Researcher: The target is an Ig-like domain-containing protein from Salmoninae: MAESRVHNQFKLTSKNYVEADVGEEVTLPCHLSPDTSAVATTIRWFKGTECIYLYKNGQVTERSGYKGRVSLITQELERGNVSLRLRDFRWSDTGFYICQVIHGEQKEEAAVGLRDREGKCSRTPVMFLNT

The starting antibody Fv, numbered sequentially along each chain, is: VH: EVTLKESGPALVKPTQTLTLTCTFSGFSLDADGMGVGWIRQPPGKALEWLANILFVGFKQYNPSLKNRLTISKDTSKNQVVLTMTNMDPVDTATYYCARLDRPRFDVWGQGTMVTVSS VL: DIQMTQSPSSLSASVGDRVTITCLASEDVDNELAWYQQKPGKAPKLLIYAADNLQSGVPSRFSGSGSGTDYTLTISSLQPEDFATYYCQQVDTNPLTFGGGTKVEIK

Predicted structure:
């Protein structure tokens, strides 16, 4: 497969939902397809419309509520794995996330929902401070 | 109380562009986690997913049809619009819109039959 | 793309029978599997989501089970109104894909 072909034809793939328990680490999946290096790309992760993580030119910017809890897997960028690791999952992290990768004039996006695995009738009130 | 209804032409000639409108009520497409999807079904055949539009305007397309499909919304009118270019007789199908809630299609429109013939 | 293979393609059963329909995914879909009922000339109706969760308003005689690549819809006691075609759908990864359908006929 020619790497130059990817400039105009790569897309992003993900899962539609992932689940986690409170306190776990969860990975929000996002991959370039076909596999190609994302090291020279701009990578943004959004929760809803709010950017929570930016990678550009090897530099990382994190939104304050996510500082220290989110990261890419930097050695995986060479294979086009731009998944976001989210540590210490909290109920407030549930929702809809968007992975965005920009290279030159190409912008591609994929979405993934993050659910609490117990997340319906089993939701505990905030006064349960077990984590 | 949640309803969706498809509208558009019943007959399209090959190469023409199909435009379908989904008019819905009983929910807001701007609500967190909401979306609308389009699914088609050729006569006597299985269902095929076409496209989704989500509450923030995020769009998803079946990659086999990506270059032919455009989805958009008009939240002031509670409408979602699907455009499909270069129609061919193999695109003859019933077209459905459906509410997407946590990647399941929980409420469907009645469908509209679109025939593509010369 | 994940292919969904349903079996059987059709079946006939009597009122009161237990009916099982299977859905085989070409890849693990991590329980992100839905079941729909479609009657002639009507839109599909969601029955089961996430492999085994019953949609609100659906009779309890319908149940889903399975994991990985193998999933099953069961109707514990078939009723006259259950004459329909049933479809599975994986919603784990895009493109979203449906099975070929199973037509259930009442004797």

Modeller: Every structure and outcome here is a computed prediction, not a laboratory measurement.

Researcher: What does VH L54V, in CDR-H2, do?

Modeller: It gives a poorer predicted binder. VH Leu54 rests against the target's Phe96, a natural partner for a nonpolar side chain. Valine is shorter and may not reach the ring as well, but this candidate cannot be placed reliably on the target, so its contacts are unknown.

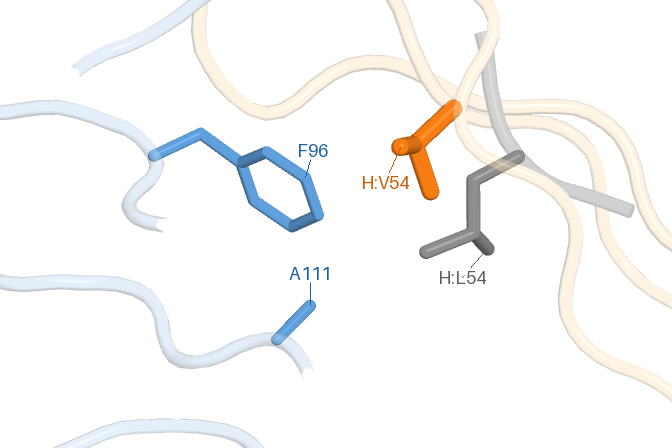
VH L54V, with the old side chain in gray, the new one in orange, and target Phe96 and Ala111 in blue. Dashes in these pictures mark polar contacts in a single prediction; the text counts only contacts that most of the models share.

Researcher: And proline at the same position, VH L54P?

Modeller: Predicted binding is much weaker. Again there is no trustworthy bound structure to compare with leucine's contact on target Phe96. Proline restricts the backbone and lacks an amide hydrogen, so it may distort CDR-H2. The starting design remains the current lead.

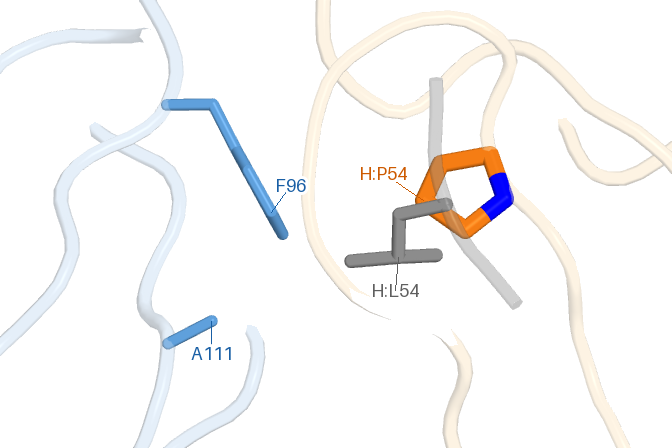
VH L54P beside target Phe96 and Ala111.

Researcher: How does the neighbouring mutation, VH F55N, fare?

Modeller: It is predicted to be advantageous, and this candidate becomes the current lead. VH Phe55 lies against target Phe96, whereas asparagine only grazes it, and VH Val56 loses its contact with target Thr49. Those losses do not explain the gain. Possibly a smaller, more polar residue is easier to accommodate here.

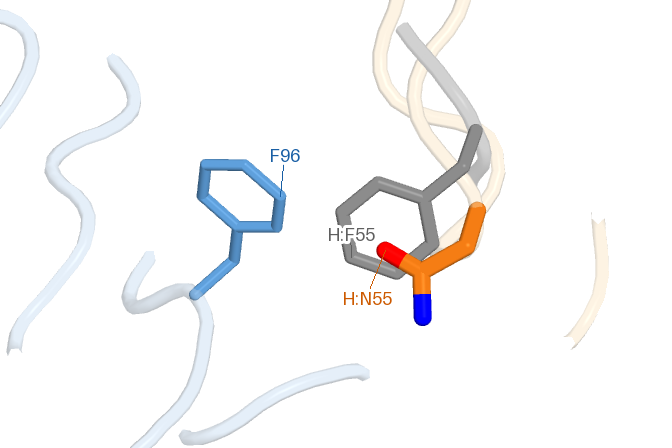
VH F55N with target Phe96.

Researcher: What about VH G33L, in CDR-H1?

Modeller: Predicted binding is much stronger, and the mutation is carried forward. Glycine scarcely reaches target Tyr17 and Phe96. Leucine settles against both rings and also meets target Gly95, Gly113 and Arg115. The target's glycines probably leave a hollow beside the aromatic rings, where a hydrophobic side chain can bury itself.

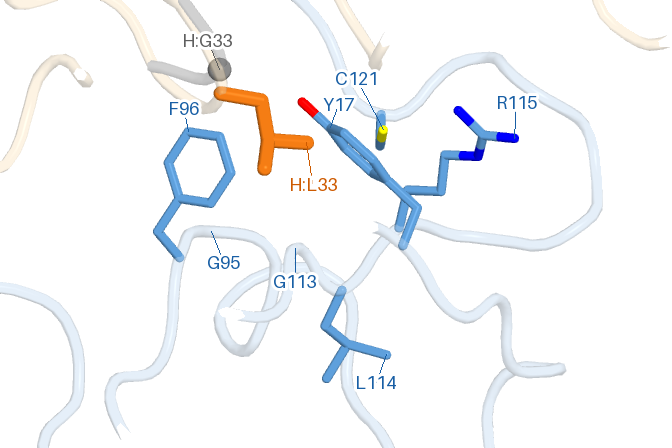
VH G33L among target residues including Tyr17, Gly95, Phe96, Gly113 and Arg115.

Researcher: Staying in that loop, what happens with VH A31H?

Modeller: It is predicted to be tolerated, with no clear gain. Alanine just brushes target Arg123, and histidine finds no consistent partner, which suggests a position on the fringe of the interface. The current lead keeps alanine.

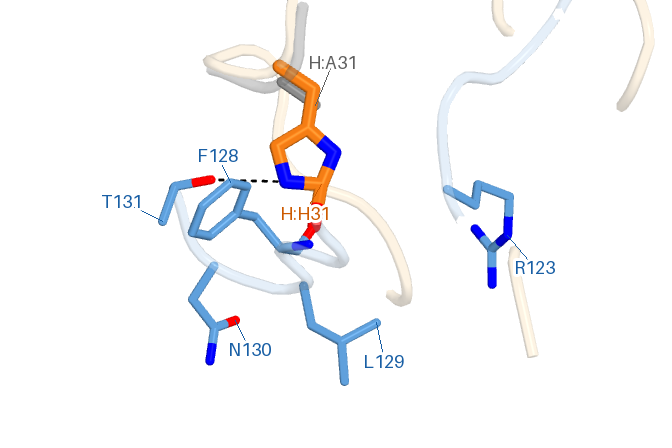
VH A31H with target Arg123 and the stretch from Phe128 to Thr131.

Researcher: How does an aromatic ring do in CDR-H2, with VH L54F?

Modeller: That candidate is a much poorer predicted binder, so leucine stays. Phenylalanine still contacts target Phe96, and VH Gln60 even gains a hydrogen bond to target Asn16, so the contacts alone do not account for it. Taken with valine and proline, it suggests that this site depends on leucine's particular size and shape.

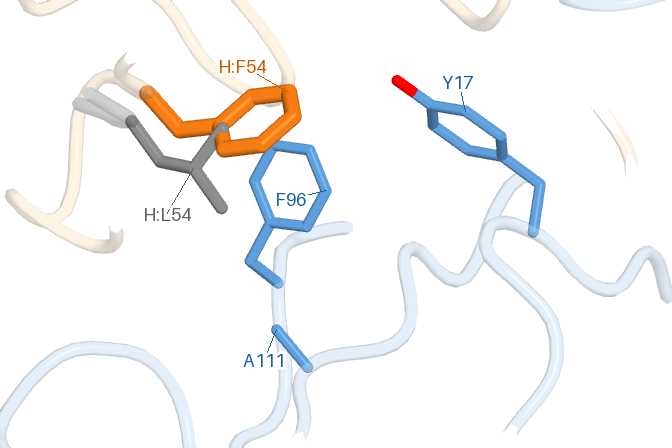
VH L54F with target Tyr17, Phe96 and Ala111.

Researcher: What does VL N94Q do in CDR-L3?

Modeller: Predicted binding is about the same, and asparagine is retained. VL Asn94 hydrogen-bonds to target Asn16. Glutamine keeps that bond and also leans against the residue. The shared amide group seems to serve at either length.

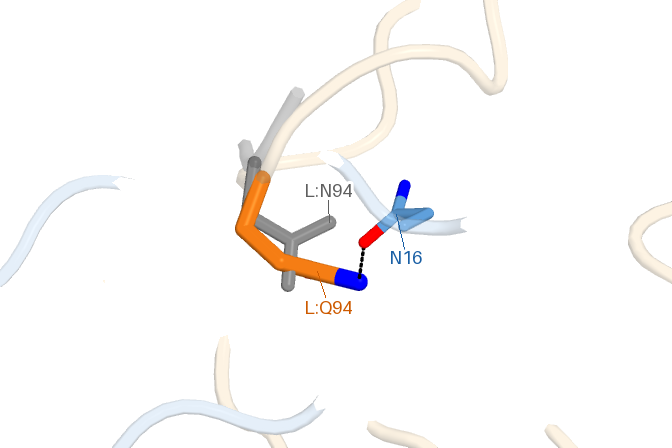
VL N94Q next to target Asn16.

Researcher: And VH R102L, in CDR-H3?

Modeller: It is neither a better nor a poorer predicted binder, and is not adopted. VH Arg102 lies against target Tyr17, hydrogen-bonds to it through its own backbone, and bonds to the backbone of target Gly119. Leucine instead makes nonpolar contact with target Tyr17, Phe96 and Gly113. Elsewhere, VH Asn55 closes in on target Phe96, while VL Glu32 loses its salt bridge to target Arg115. The added packing may roughly offset the lost polar interactions.

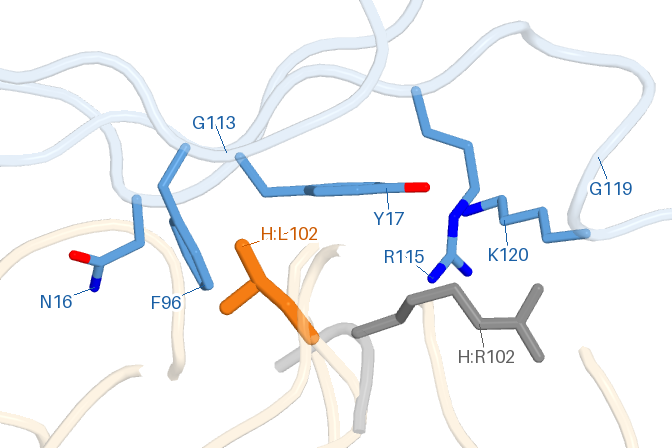
VH R102L with target residues including Tyr17, Phe96, Gly113, Arg115 and Gly119.

Researcher: What comes of VL L96F, in CDR-L3?

Modeller: It is predicted to be very damaging, and is dropped. Leucine has only a glancing contact with target Asn16. Phenylalanine presses against that residue, and the hydrogen bond to it from VL Asn94 disappears. The ring probably crowds a polar site without replacing the bond it displaces.

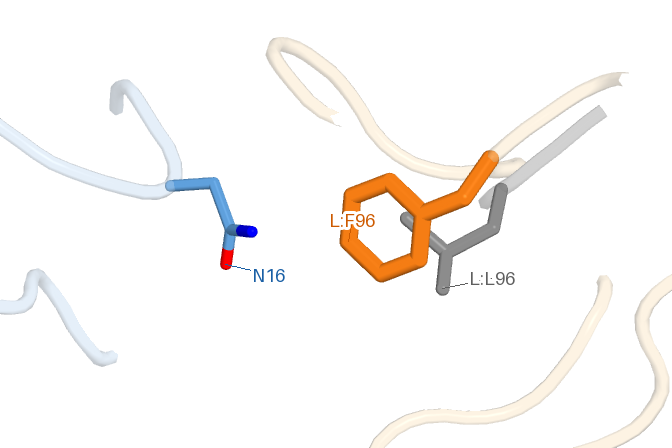
VL L96F beside target Asn16.

Researcher: How about VL E32W, in CDR-L1?

Modeller: Predicted binding is essentially unchanged, so glutamate stays. Its salt bridge with target Arg115 gives way to tryptophan lying against target Tyr17 and Glu19. Either the broad ring compensates, or that salt bridge contributes little.

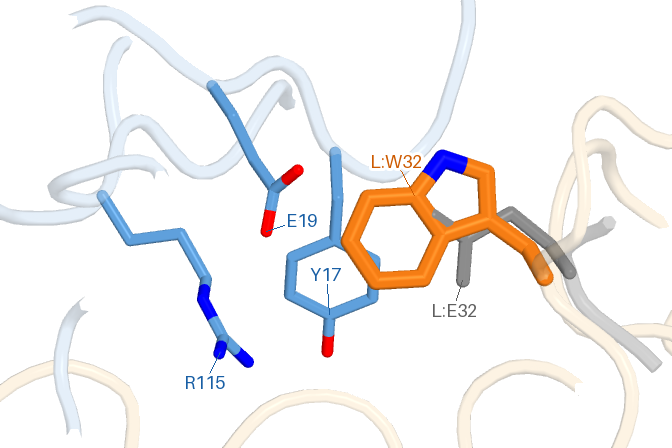
VL E32W with target Tyr17, Glu19 and Arg115.

Researcher: Back in CDR-H3, what does VH R102N give?

Modeller: A better predicted binder, which becomes the current lead. Arginine's contacts with target Tyr17 and Gly119 are replaced by a hydrogen bond to the backbone of target Asn16 and contact with target Phe96. VH Asn55 also settles against that ring, and VH Asp101 takes over from VL Glu32 as the salt-bridge partner of target Arg115. Leucine reaches target Phe96 too, without any benefit, so the new hydrogen bond and salt bridge are the likelier reasons.

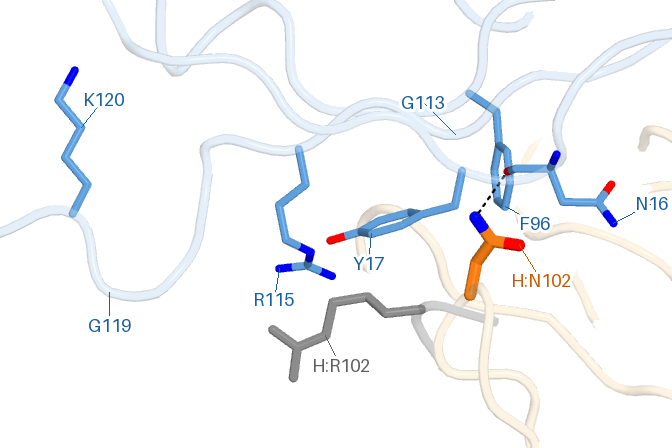
VH R102N with target residues including Asn16, Tyr17, Phe96, Arg115 and Gly119.

Researcher: What is the effect of VL T93L, in CDR-L3?

Modeller: The mutation is predicted to be neutral and is not kept. Threonine skims target Ser14 and Asn16, while leucine lies along target Lys15. VH Asp32 meanwhile loses its contact with target Thr94. The exchange appears to matter little.

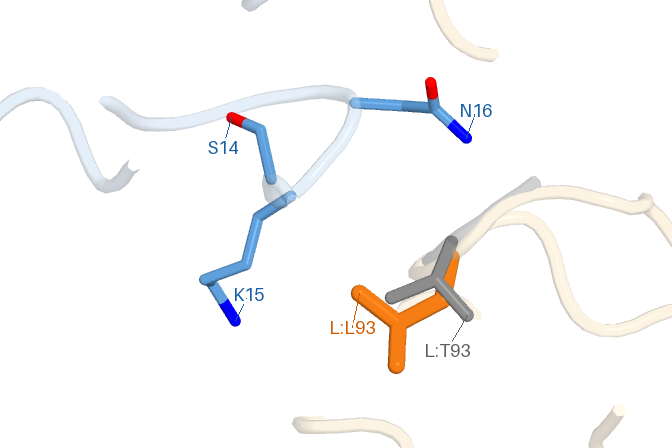
VL T93L near target Ser14, Lys15 and Asn16.

Researcher: And VH N55H, in CDR-H2?

Modeller: Predicted binding holds about level, so asparagine remains. Both residues sit against target Phe96, though with histidine the contact between VH Asp32 and target Thr94 is lost. A ring is evidently acceptable here, and the result fits a preference for something smaller and more polar than phenylalanine.

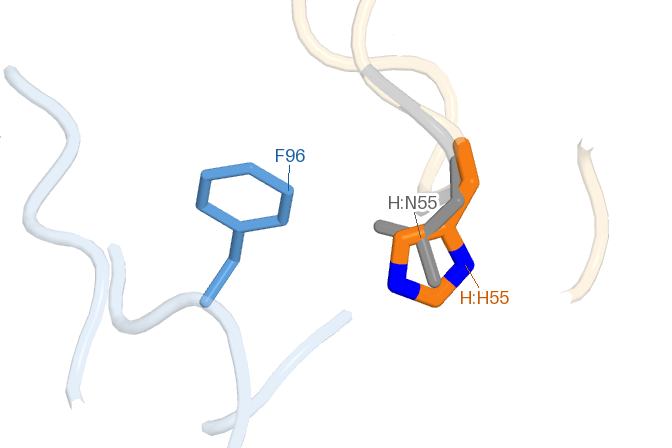
VH N55H beside target Phe96.

Researcher: What happens with VH N102G, in CDR-H3?

Modeller: Predicted binding is weaker, and the current lead stands. Glycine's backbone hydrogen-bonds to target Tyr17, but asparagine's interactions with target Asn16 and Phe96 are gone. So are the salt bridge from VH Asp101 to target Arg115 and the contact of VH Asn55 with target Phe96. VH Asp32 switches from packing against target Thr94 to hydrogen-bonding with it. Asparagine may therefore help position its neighbours as well as making its own contacts.

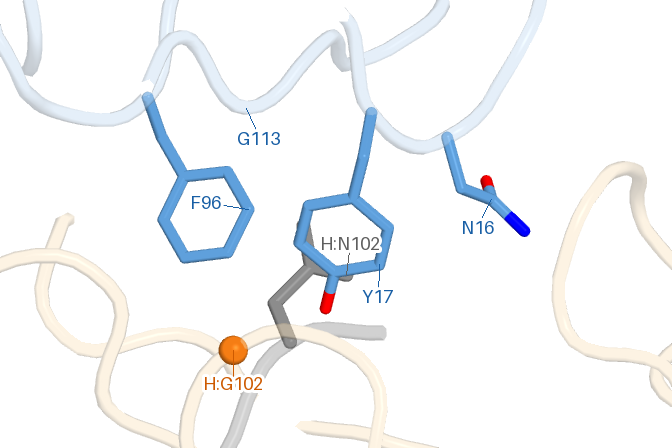
VH N102G with target Asn16, Tyr17, Phe96 and Gly113.

Researcher: Which candidate is best overall?

Modeller: VH G33L+F55N+R102N, with VL unchanged, is a far better predicted binder than the start, and its interface is modelled with confidence. Its sequence is: VH: EVTLKESGPALVKPTQTLTLTCTFSGFSLDADLMGVGWIRQPPGKALEWLANILNVGFKQYNPSLKNRLTISKDTSKNQVVLTMTNMDPVDTATYYCARLDNPRFDVWGQGTMVTVSS VL: DIQMTQSPSSLSASVGDRVTITCLASEDVDNELAWYQQKPGKAPKLLIYAADNLQSGVPSRFSGSGSGTDYTLTISSLQPEDFATYYCQQVDTNPLTFGGGTKVEIK

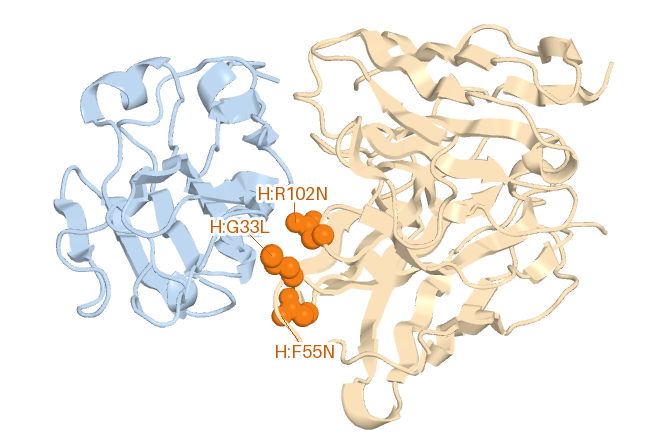
The whole complex, with the target in pale blue, the binder in pale orange, and the side chains of VH G33L+F55N+R102N as orange spheres.

Researcher: So what does this target want from a binder?

Modeller: The predictions favor well-fitted hydrophobic side chains around target Phe96. VH Leu33, the source of the largest gain, covers that ring and the nearby target Gly95 and Gly113. VH Leu54 and Val56 also meet the ring, while VH Phe58 lies across target Ile98 and Glu109 to Ala111, though no mutation tests VH 56 or 58. At VH 55, a modest polar residue such as asparagine or histidine suits.

Around target Asn16 they favor hydrogen bonding, from VH Asn102, the backbones of VL Val91 and Asp92, and an amide at VL 94. Acidic residues complete the modelled interface, with VH Asp101 pairing with target Arg115, and VL Asp30 and Asp92 with target Lys15.

They argue against valine, proline or phenylalanine at VH 54, phenylalanine at VH 55 or VL 96, and glycine in place of VH Asn102. The larger residues tried at VH 31, VL 32 and VL 93 bring no predicted benefit. Added bulk seems to pay only where the target leaves a hollow to fill.